Biochemist: The target is the TnpV protein from Ruminococcus: MSESREKALLATYGEWGTRYRRYLIDHDKEKYYTLLSAGEFFNYITEINMKAEHLYDKTVRDLEAKKQITTELKKSDPNLWQNKMNAIEKQAEEFVLRMMILSEK

The starting nanobody, numbered sequentially, is: QVQLVESGGGLVQAGGSLRLSCAASGYTFSIGVVGWYRQAPGKERELVAGISPEYGPTYYADSVKGRFTISRDNAKNTVYLQMNSLKPEDTAVYYCAATGKDDLGTIYWGQGTQVTVSS

Modelled complex:
């Protein structure tokens, strides 16, 4: 919606938590309102955010190793290194989003 | 019509191995994230492994790391779960599931295959 509202959500729930909150609103309103009414929503979403952050970091590290994106490449061809890093970060983001959903089914 | 069909379950002694298969029709595994779940009687369903599209990452729960390997064969449109060093606590019904490529609200589920690990 607005930039200030989105910034507040990110500060409260983190990037992944904010995305999962939106997922619940769009696809599982019953769970969303149940957690809110029970006063459990903040703890639930922030734990999911923490798990997703850890999975994202691990996923990026694993992809760097698998695709041989090394410090030597960064020194010898920094533009190629950055392009490869951008690509694996996008892959990691898409994977973590879906694993976050799957893990809570 | 999407259908996921698991196979390869059975009875095995502790320390043994099984390979589960999840064959898909109406869904192309090379474009989506696929997960393997398990549910033992009286326990919550647990995501044990996940695999992304081609050349992408995998996920393993801590309880199965080093023992289970998820893989795909795109020519057969099949995802596998190789389960080694099986323990009685691995006994469960195992399910495969897949997300929609563009519709995160849809999860496709298989019917499950029983794995029983005897001591």
């Amino acid at each position: 919606m607005s930039e200030s509202r989105e910034k507040a959500l990110l500060a409260t729930y983190g990037e992944w938590g904010t995305r999962y909150r939106r997922y619940l609103i769009d696809h599982d309103k019953e769970k969303y309102y149940t957690l809110l009414s029970a006063g459990e929503f903040f703890n639930y979403i922030t734990e999911i955010n923490m798990k997703a952050e850890h999975l994202y970091d691990k996923t990026v590290r694993d992809l760097e190793a698998k695709k041989q994106i090394t410090t030597e490449l960064k020194k010898s061809d920094p533009n190629l290194w950055q392009n490869k890093m951008n690509a694996i970060e996008k892959q990691a983001e898409e994977f973590v989003l879906r694993m976050m959903i799957l893990s809570e089914k | 019509q999407v259908q996921l069909v698991e196979s390869g379950g059975g009875l095995v002694q502790a320390g043994g191995s099984l390979r589960l298969s999840c064959a898909a029709s109406g869904y192309t595994f090379s474009i989506g994230v696929v997960g393997w779940y398990r549910q033992a009687p009286g326990k919550e369903r647990e995501l044990v492994a996940g695999i992304s599209p081609e050349y992408g990452p995998t996920y393993y729960a801590d309880s199965v790391k080093g023992r289970f390997t998820i893989s795909r064969d795109n020519a057969k449109n099949t995802v596998y779960l190789q389960m080694n060093s099986l323990k009685p606590e691995d006994t469960a019904v195992y399910y495969c599931a897949a997300t929609g490529k563009d519709d995160l609200g849809t999860i496709y589920w298989g019917q499950g295959t029983q794995v029983t690990v005897s001591s």

All structures and substitution effects here come from computational prediction, not measurement.

The first trial combines p.Tyr59Arg, p.Asp103Glu and p.Leu104Ile. Binder Tyr59, in CDR2, rests on target Phe95 and Met99. In CDR3, Asp103 grazes target His27, and Leu104 meets target Tyr23, Leu97, Arg98 and Ile101. How is predicted binding affected?

Structural biologist: Negatively, so the starting design remains our template, the best so far. Arg59 keeps the old contacts and adds target Leu55, but Glu103 has no steady partner and Ile104 retains only Ile101. Isoleucine's earlier branching may shorten its reach, though the substitutions cannot be judged separately.

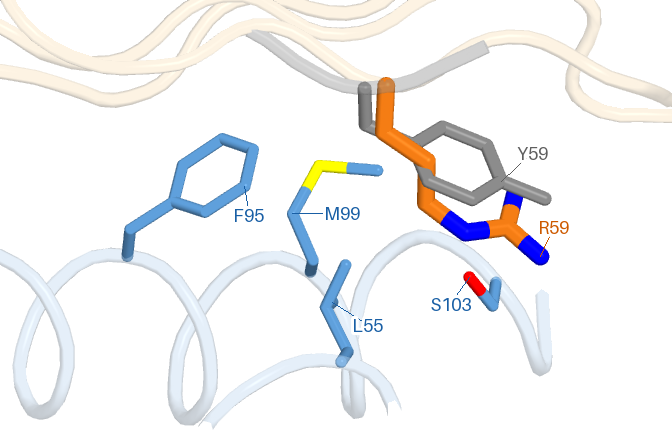
Binder p.Tyr59Arg, with the old side chain gray, the new one orange, and target Leu55, Phe95, Met99 and Ser103 blue. Here and below, any dashes link polar atoms that lie close in one sampled model; only those that persist from model to model count as bonds in the text.

Biochemist: Categorise p.Gly35Glu, p.Gly56Thr and p.Tyr59Glu together. Gly35, in CDR1, just reaches target Leu102; Gly56, in CDR2, skims target Leu63, Lys66 and Gln91; Tyr59 covers target Phe95 and Met99.

Structural biologist: Strongly affinity-reducing, by prediction, with no reliable binding pose. Charged glutamates probably suit this greasy surface poorly.

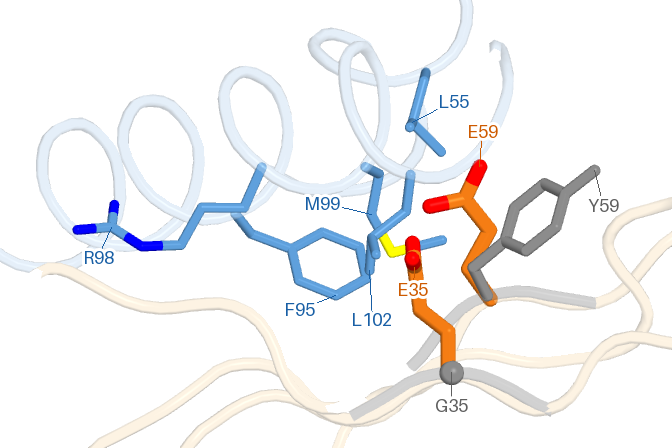
p.Tyr59Glu and p.Gly35Glu overlaid on the template's pose, near target Phe95, Met99 and Leu102.

Biochemist: Is p.Gly50Met favourable? This CDR2 glycine only brushes target Met99.

Structural biologist: No, it is predicted to be unfavourable. Met50 reaches target Phe95, Met99 and Leu102, and binder Gly100 gains a backbone hydrogen bond to target Arg98. However, binder Val33 and Ser52 lose Phe95, and binder Leu47 loses Leu102. The methionine seems to displace its neighbours.

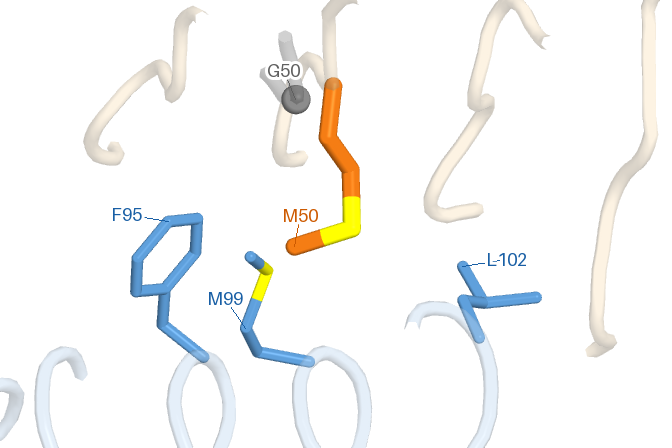
p.Gly50Met beside target Phe95, Met99 and Leu102.

Biochemist: Before I order p.Ile51Tyr, p.Tyr59Asn and p.Gly105His together, do they hurt binding? Ile51, in CDR2, grazes target Phe95; Tyr59 lies on Phe95 and Met99; Gly105, in CDR3, skims target Tyr23 and His27.

Structural biologist: Yes, predicted binding suffers badly, and no convincing complex emerges. Losing the ring at 59 or crowding position 51 could be responsible.

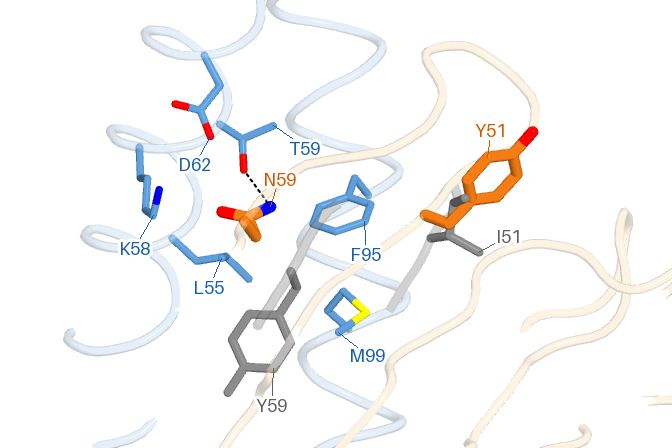
p.Tyr59Asn and p.Ile51Tyr near target Leu55, Thr59, Phe95 and Met99.

Biochemist: What does p.Ile107Arg do? That CDR3 isoleucine leans on the target's terminal Lys105.

Structural biologist: It greatly weakens predicted binding, leaving the pose uncertain. Isoleucine can lie along lysine's hydrocarbon stem, whereas arginine brings a positive charge that probably repels it.

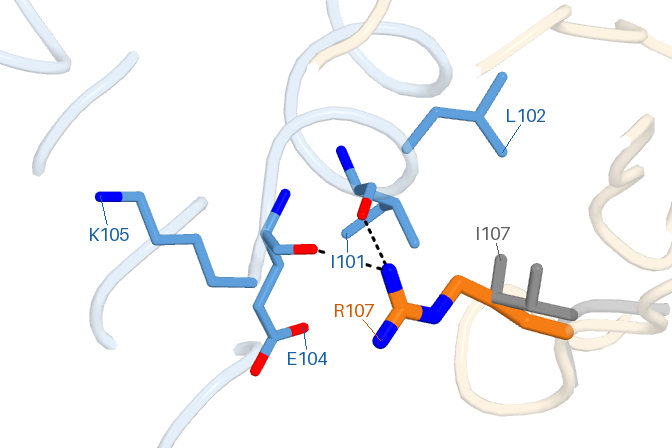
p.Ile107Arg near target Ile101, Leu102, Glu104 and Lys105.

Biochemist: How is binding affected by p.Gly35Asn alone, at the glycine just touching target Leu102?

Structural biologist: Very negatively in the prediction, with no dependable pose. Even a modest, uncharged side chain is costly, suggesting that glycine leaves room the target leucine needs.

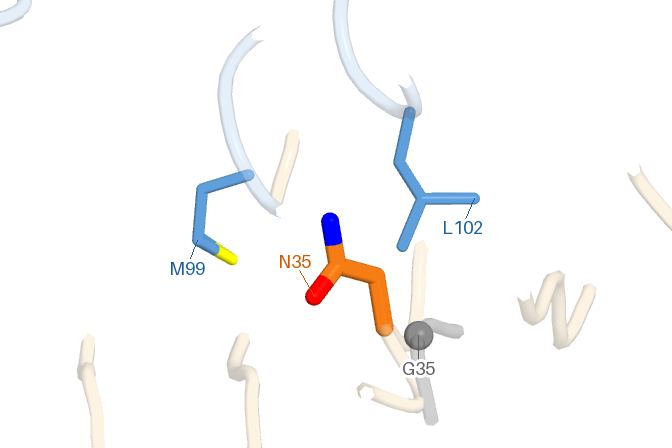
p.Gly35Asn beside target Met99 and Leu102.

Biochemist: Categorise p.Pro57Lys. This CDR2 proline sits against target Thr59, Leu63 and Phe95.

Structural biologist: Affinity-reducing, as modelled. Lys57 keeps Thr59 and Phe95 and forms a salt bridge with target Asp62, while binder Gly100 gains a backbone hydrogen bond to target Arg98. But the lysine loses Leu63 and approaches the like-charged target Lys58, which probably outweighs those gains.

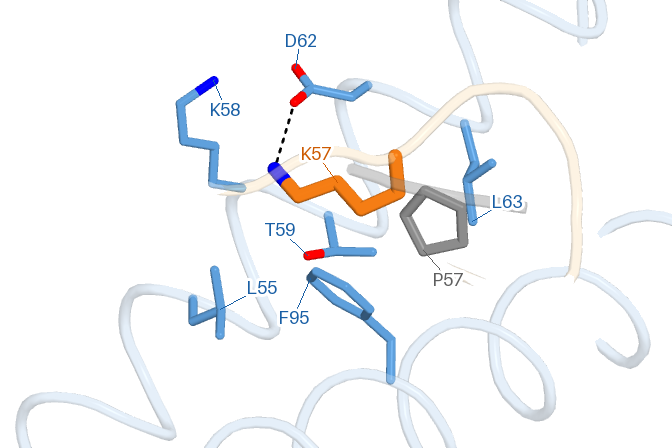
p.Pro57Lys among target Lys58, Thr59, Asp62, Leu63 and Phe95.

Biochemist: Is the combination of p.Ser52Tyr, p.Pro57Ile and p.Thr106Ile favourable? Ser52, in CDR2, touches target Phe95; Pro57 meets target Thr59, Leu63 and Phe95; Thr106, in CDR3, has no steady partner.

Structural biologist: Yes, it is predicted to be favourable, and becomes the template. Tyr52 spreads across target Glu94, Phe95 and Arg98, while Ile57 keeps proline's contacts and adds target Gln91. Binder Tyr55 now meets Gln91 and hydrogen-bonds to Glu94. Ile106 stays unengaged. Fuller coverage around Phe95 is a plausible explanation, though no substitution can take individual credit.

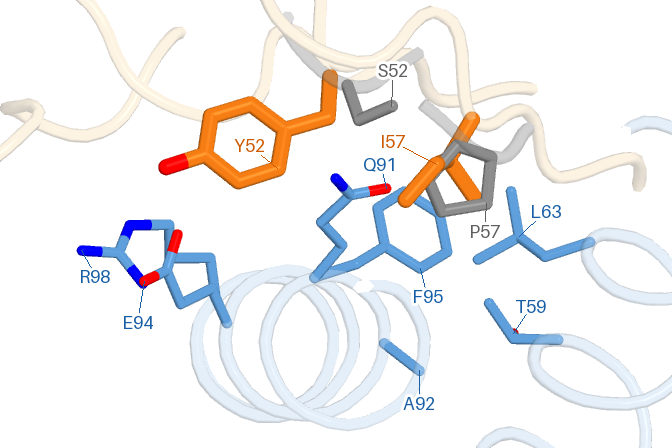
p.Pro57Ile and p.Ser52Tyr with target Thr59, Leu63, Gln91, Glu94, Phe95 and Arg98.

Biochemist: Before I order p.Phe29Ser, does it hurt binding? This CDR1 phenylalanine makes no lasting target contact.

Structural biologist: No, it actually helps in the prediction, and joins the template. Ser29 has no steady partner either, and binder Leu104 loses target Tyr23. The contacts do not explain the gain.

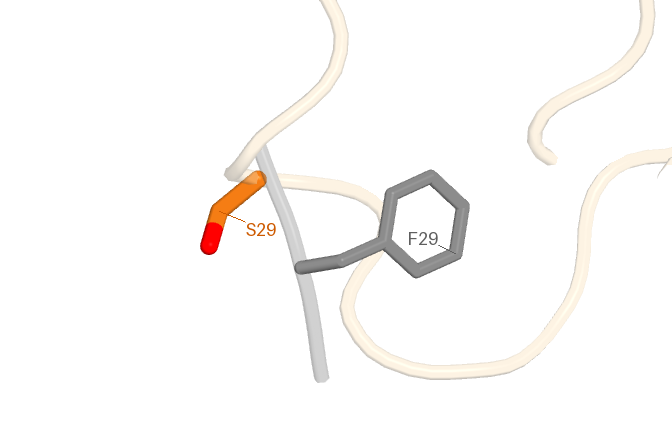
p.Phe29Ser, with the old binder overlaid on the new pose and no target residue close enough to draw.

Biochemist: What do p.Ile51Val, p.Tyr55Phe and p.Thr99Trp do together? Ile51 grazes target Phe95; Tyr55, in CDR2, touches target Gln91 and hydrogen-bonds to Glu94; Thr99, in CDR3, meets target Arg98 and Leu102.

Structural biologist: They sharply weaken predicted binding, and no trustworthy pose remains. Phenylalanine lacks the hydrogen-bonding hydroxyl, and tryptophan may be too large for threonine's space, but the cause is unresolved.

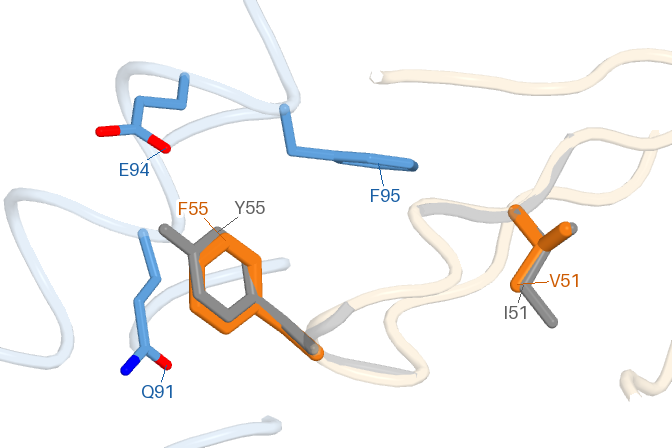
p.Tyr55Phe and p.Ile51Val overlaid on the template's pose, near target Gln91, Glu94 and Phe95.

Biochemist: How is binding affected by p.Tyr55Arg, p.Gly56Arg and p.Ile57Thr? Tyr55 engages target Gln91 and Glu94, Gly56 brushes target Lys66, and Ile57 contacts target Thr59, Leu63, Gln91 and Phe95.

Structural biologist: Very negatively, by prediction. Arg55 keeps Gln91 but loses the Glu94 bond, and Thr57 loses Gln91. Arg56 gains a backbone hydrogen bond to Lys66, and binder Leu104 regains target Tyr23. Reduced hydrophobic cover and extra positive charge near Lys66 may both contribute.

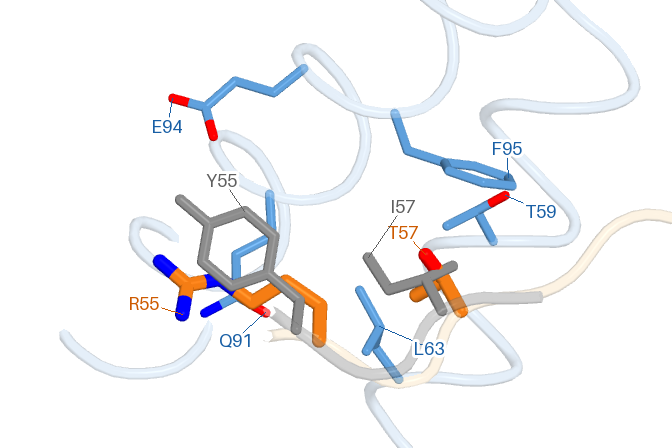
p.Ile57Thr and p.Tyr55Arg with target Thr59, Leu63, Gln91, Glu94 and Phe95.

Biochemist: Categorise p.Val33Ala, p.Gly35Arg and p.Tyr59Glu. Val33, in CDR1, nestles against target Phe95, Arg98 and Leu102; Gly35 borders Leu102; Tyr59 covers target Phe95 and Met99.

Structural biologist: Strongly affinity-reducing in the model, without a credible pose. The set trims hydrophobic side chains and brings charges to a largely nonpolar face, probably a poor exchange.

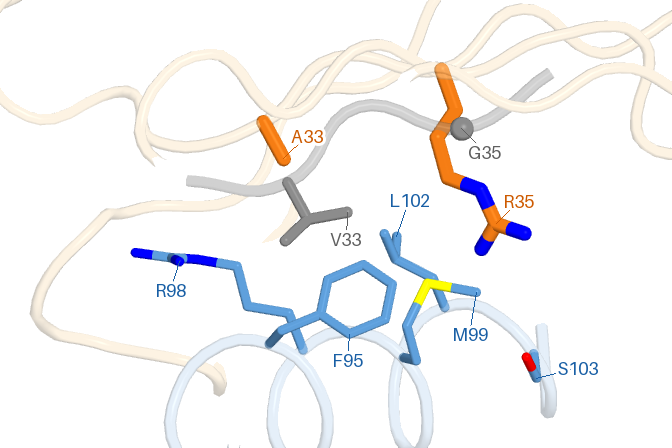
p.Val33Ala and p.Gly35Arg near target Phe95, Arg98, Met99 and Leu102.

Biochemist: Are p.Gly35Trp, p.Tyr52Met and p.Lys101Glu favourable together? Gly35 borders target Leu102. Tyr52 lies across target Glu94, Phe95 and Arg98, hydrogen-bonding to Glu94 in this template. Lys101, in CDR3, makes a backbone hydrogen bond to Arg98.

Structural biologist: No, they are predicted to be highly unfavourable, with no settled pose. Tryptophan probably overfills position 35, and methionine cannot replace tyrosine's hydroxyl, though neither effect is isolated.

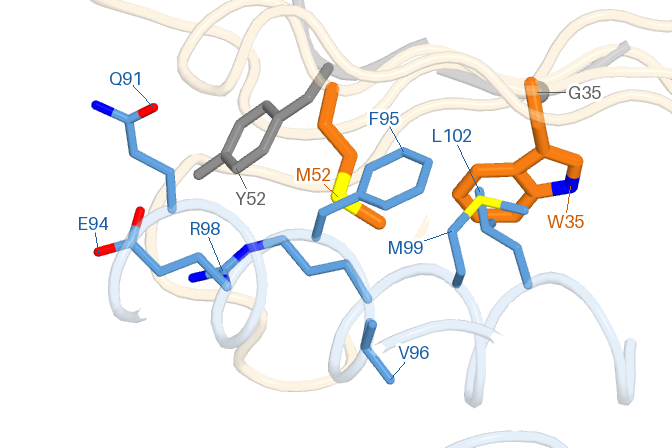
p.Tyr52Met and p.Gly35Trp overlaid on the template's pose, near target Glu94, Phe95, Arg98 and Leu102.

Biochemist: Before I order p.Tyr55Leu, p.Ile57Met and p.Gly105Gln, do they hurt binding? Tyr55 engages target Gln91 and Glu94; Ile57 meets target Thr59, Leu63, Gln91 and Phe95; Gly105 grazes target His27.

Structural biologist: Yes, predicted binding suffers. Leu55 keeps only Gln91, Met57 preserves isoleucine's contacts, and Gln105 touches and hydrogen-bonds to His27. Binder Leu47 and Tyr59 gain target Met99 and Leu55, respectively. However, binder Tyr52, Thr99 and Leu104 lose their respective packing against target Glu94, Arg98 and Leu97, suggesting a looser hold on that helix.

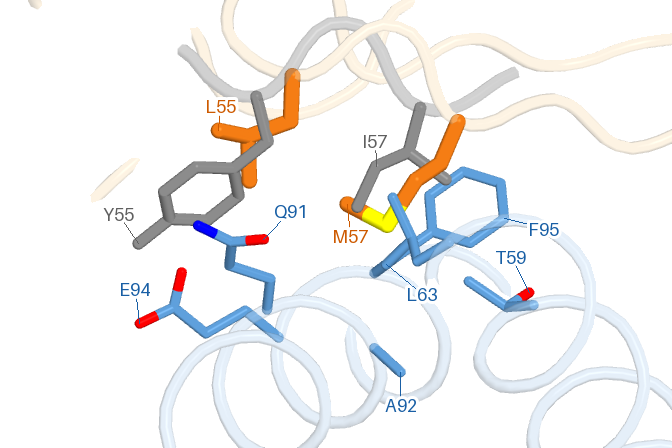
p.Ile57Met and p.Tyr55Leu with target Thr59, Leu63, Gln91, Glu94 and Phe95.

Biochemist: What do p.Gly35Gln, p.Tyr52Arg and p.Tyr59Leu do? Gly35 borders target Leu102, Tyr52 engages target Glu94, Phe95 and Arg98, and Tyr59 covers target Phe95 and Met99.

Structural biologist: They greatly weaken predicted binding, and the binder cannot be placed reliably. Both rings are removed from Phe95, and position 35 again gains a side chain; either could matter.

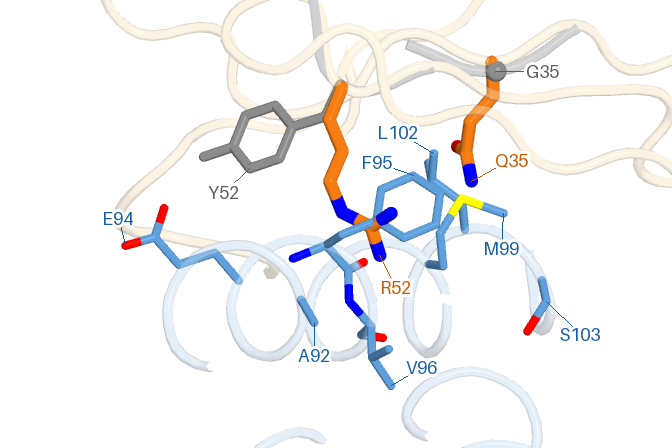
p.Tyr52Arg and p.Gly35Gln overlaid on the template's pose, near target Glu94, Phe95, Met99 and Leu102.

Biochemist: How is binding affected by p.Tyr52Lys alone, replacing the ring on target Glu94, Phe95 and Arg98?

Structural biologist: Negatively, as computed. Lys52 keeps Phe95, forms a salt bridge with Glu94 and hydrogen-bonds to target Gln91, while binder Leu104 regains target Tyr23. But position 52 loses Arg98, and binder Tyr55 loses its Glu94 bond. A broad ring apparently serves better here than a charge pair.

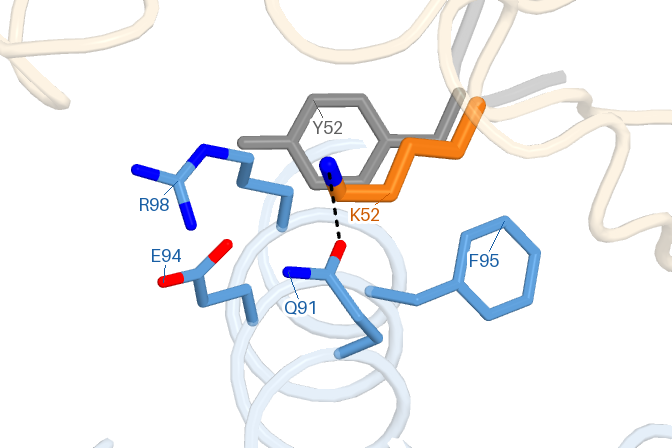
p.Tyr52Lys with target Gln91, Glu94, Phe95 and Arg98.

Biochemist: Categorise p.Tyr52Ile, p.Tyr55Asp and p.Leu104Ile. Both tyrosines hydrogen-bond to target Glu94, with Tyr52 also on target Phe95 and Arg98, and Tyr55 on Gln91. Leu104 meets target Leu97, Arg98 and Ile101.

Structural biologist: Strongly affinity-reducing, by prediction, with no well-defined pose. Both hydroxyls disappear, and aspartate may repel Glu94. Isoleucine at 104 could add to the loss.

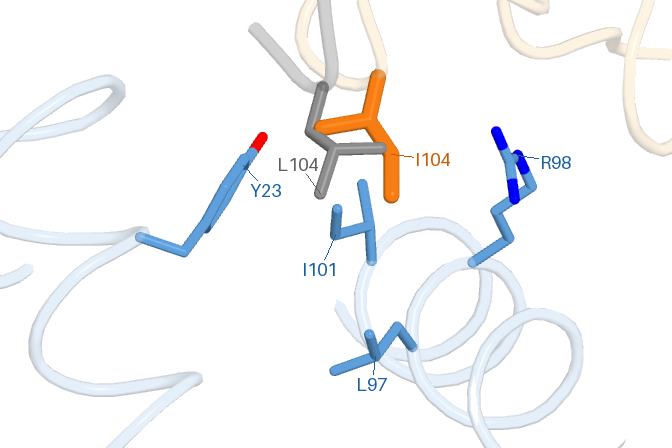
p.Leu104Ile near target Tyr23, Leu97, Arg98 and Ile101.

Biochemist: Are p.Tyr55Phe, p.Gly56Ser and p.Tyr59Trp favourable together? Tyr55 engages target Gln91 and Glu94, Gly56 brushes target Lys66, and Tyr59 covers target Phe95 and Met99.

Structural biologist: They are predicted to be neutral, so the template stays. Phe55 keeps Gln91 without the Glu94 bond, Ser56 makes a backbone hydrogen bond to Lys66, and Trp59 adds target Leu55 to tyrosine's contacts. Binder Leu104 regains target Tyr23. Keeping both positions aromatic may preserve the fit, or gains and losses may cancel.

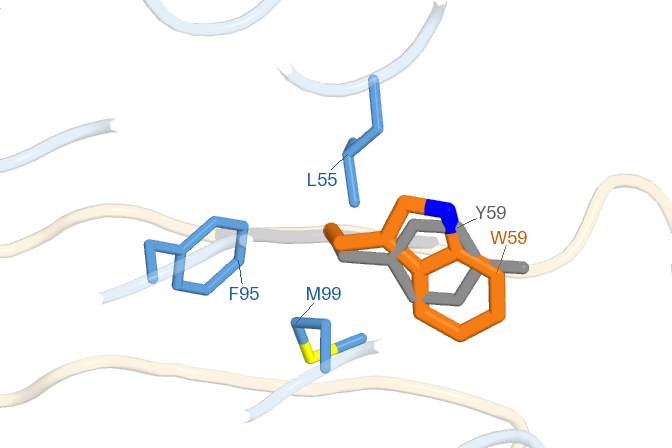
p.Tyr59Trp with target Leu55, Phe95 and Met99.

Biochemist: Before I order p.Val33Trp, does it hurt binding? The valine sits against target Phe95, Arg98 and Leu102.

Structural biologist: Yes, predicted binding suffers severely. Trp33 keeps Leu102 and reaches target Met99, but loses Phe95 and Arg98. Although binder Gly56 gains a backbone hydrogen bond to target Lys66, binder Leu47, Tyr52 and Ile57 lose packing against target Leu102, Glu94 and Thr59, respectively. The large ring probably wedges the surfaces apart.

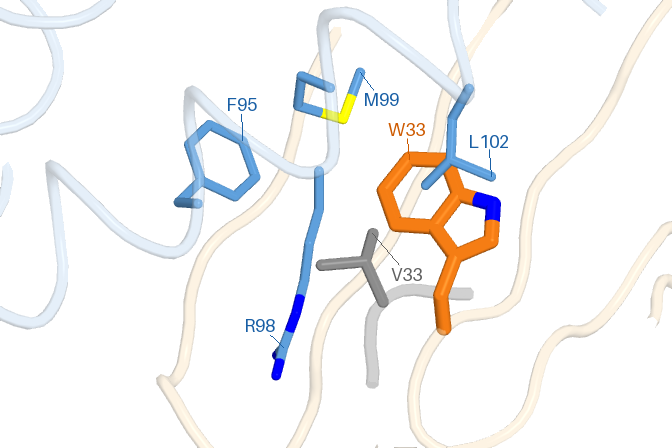
p.Val33Trp with target Phe95, Arg98, Met99 and Leu102.

Biochemist: Which design is best overall?

Structural biologist: The template carrying p.Phe29Ser, p.Ser52Tyr, p.Pro57Ile and p.Thr106Ile. Its modelled interface is confident, and it is predicted to bind far better than the start: QVQLVESGGGLVQAGGSLRLSCAASGYTSSIGVVGWYRQAPGKERELVAGIYPEYGITYYADSVKGRFTISRDNAKNTVYLQMNSLKPEDTAVYYCAATGKDDLGIIYWGQGTQVTVSS

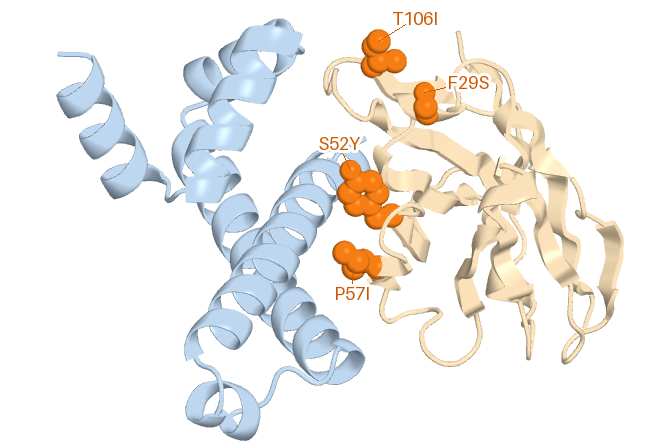
The final complex, with the target pale blue, the binder pale orange and the substituted side chains as orange spheres.

Biochemist: What does this target want from a binder?

Structural biologist: The predictions favour close, mostly hydrophobic cover of the target helix bearing Phe95, Arg98, Met99 and Leu102. On the binder, that means compact Val33 and Thr99, tyrosine at 52, nonpolar Ile57, and aromatic rings at 55 and 59, although the evidence for most comes from combined substitutions. Both Tyr52 and Tyr55 hydrogen-bond to target Glu94, but Tyr55's bond appears dispensable in some combinations.

Further along, binder Leu104 covers target Leu97, Arg98 and Ile101, and binder Lys101 makes a backbone hydrogen bond to Arg98. Framework Tyr37 and Leu47 hold target Leu102, with Tyr37 bonding to its backbone, while binder Ile107 and Trp109 flank target Lys105.

The predictions also favour keeping binder Gly35 and Gly50, and avoiding bulk at 33 and positive charge at 52, 57 or 107. Neither lysine's new salt bridge is predicted to repay the packing it replaces.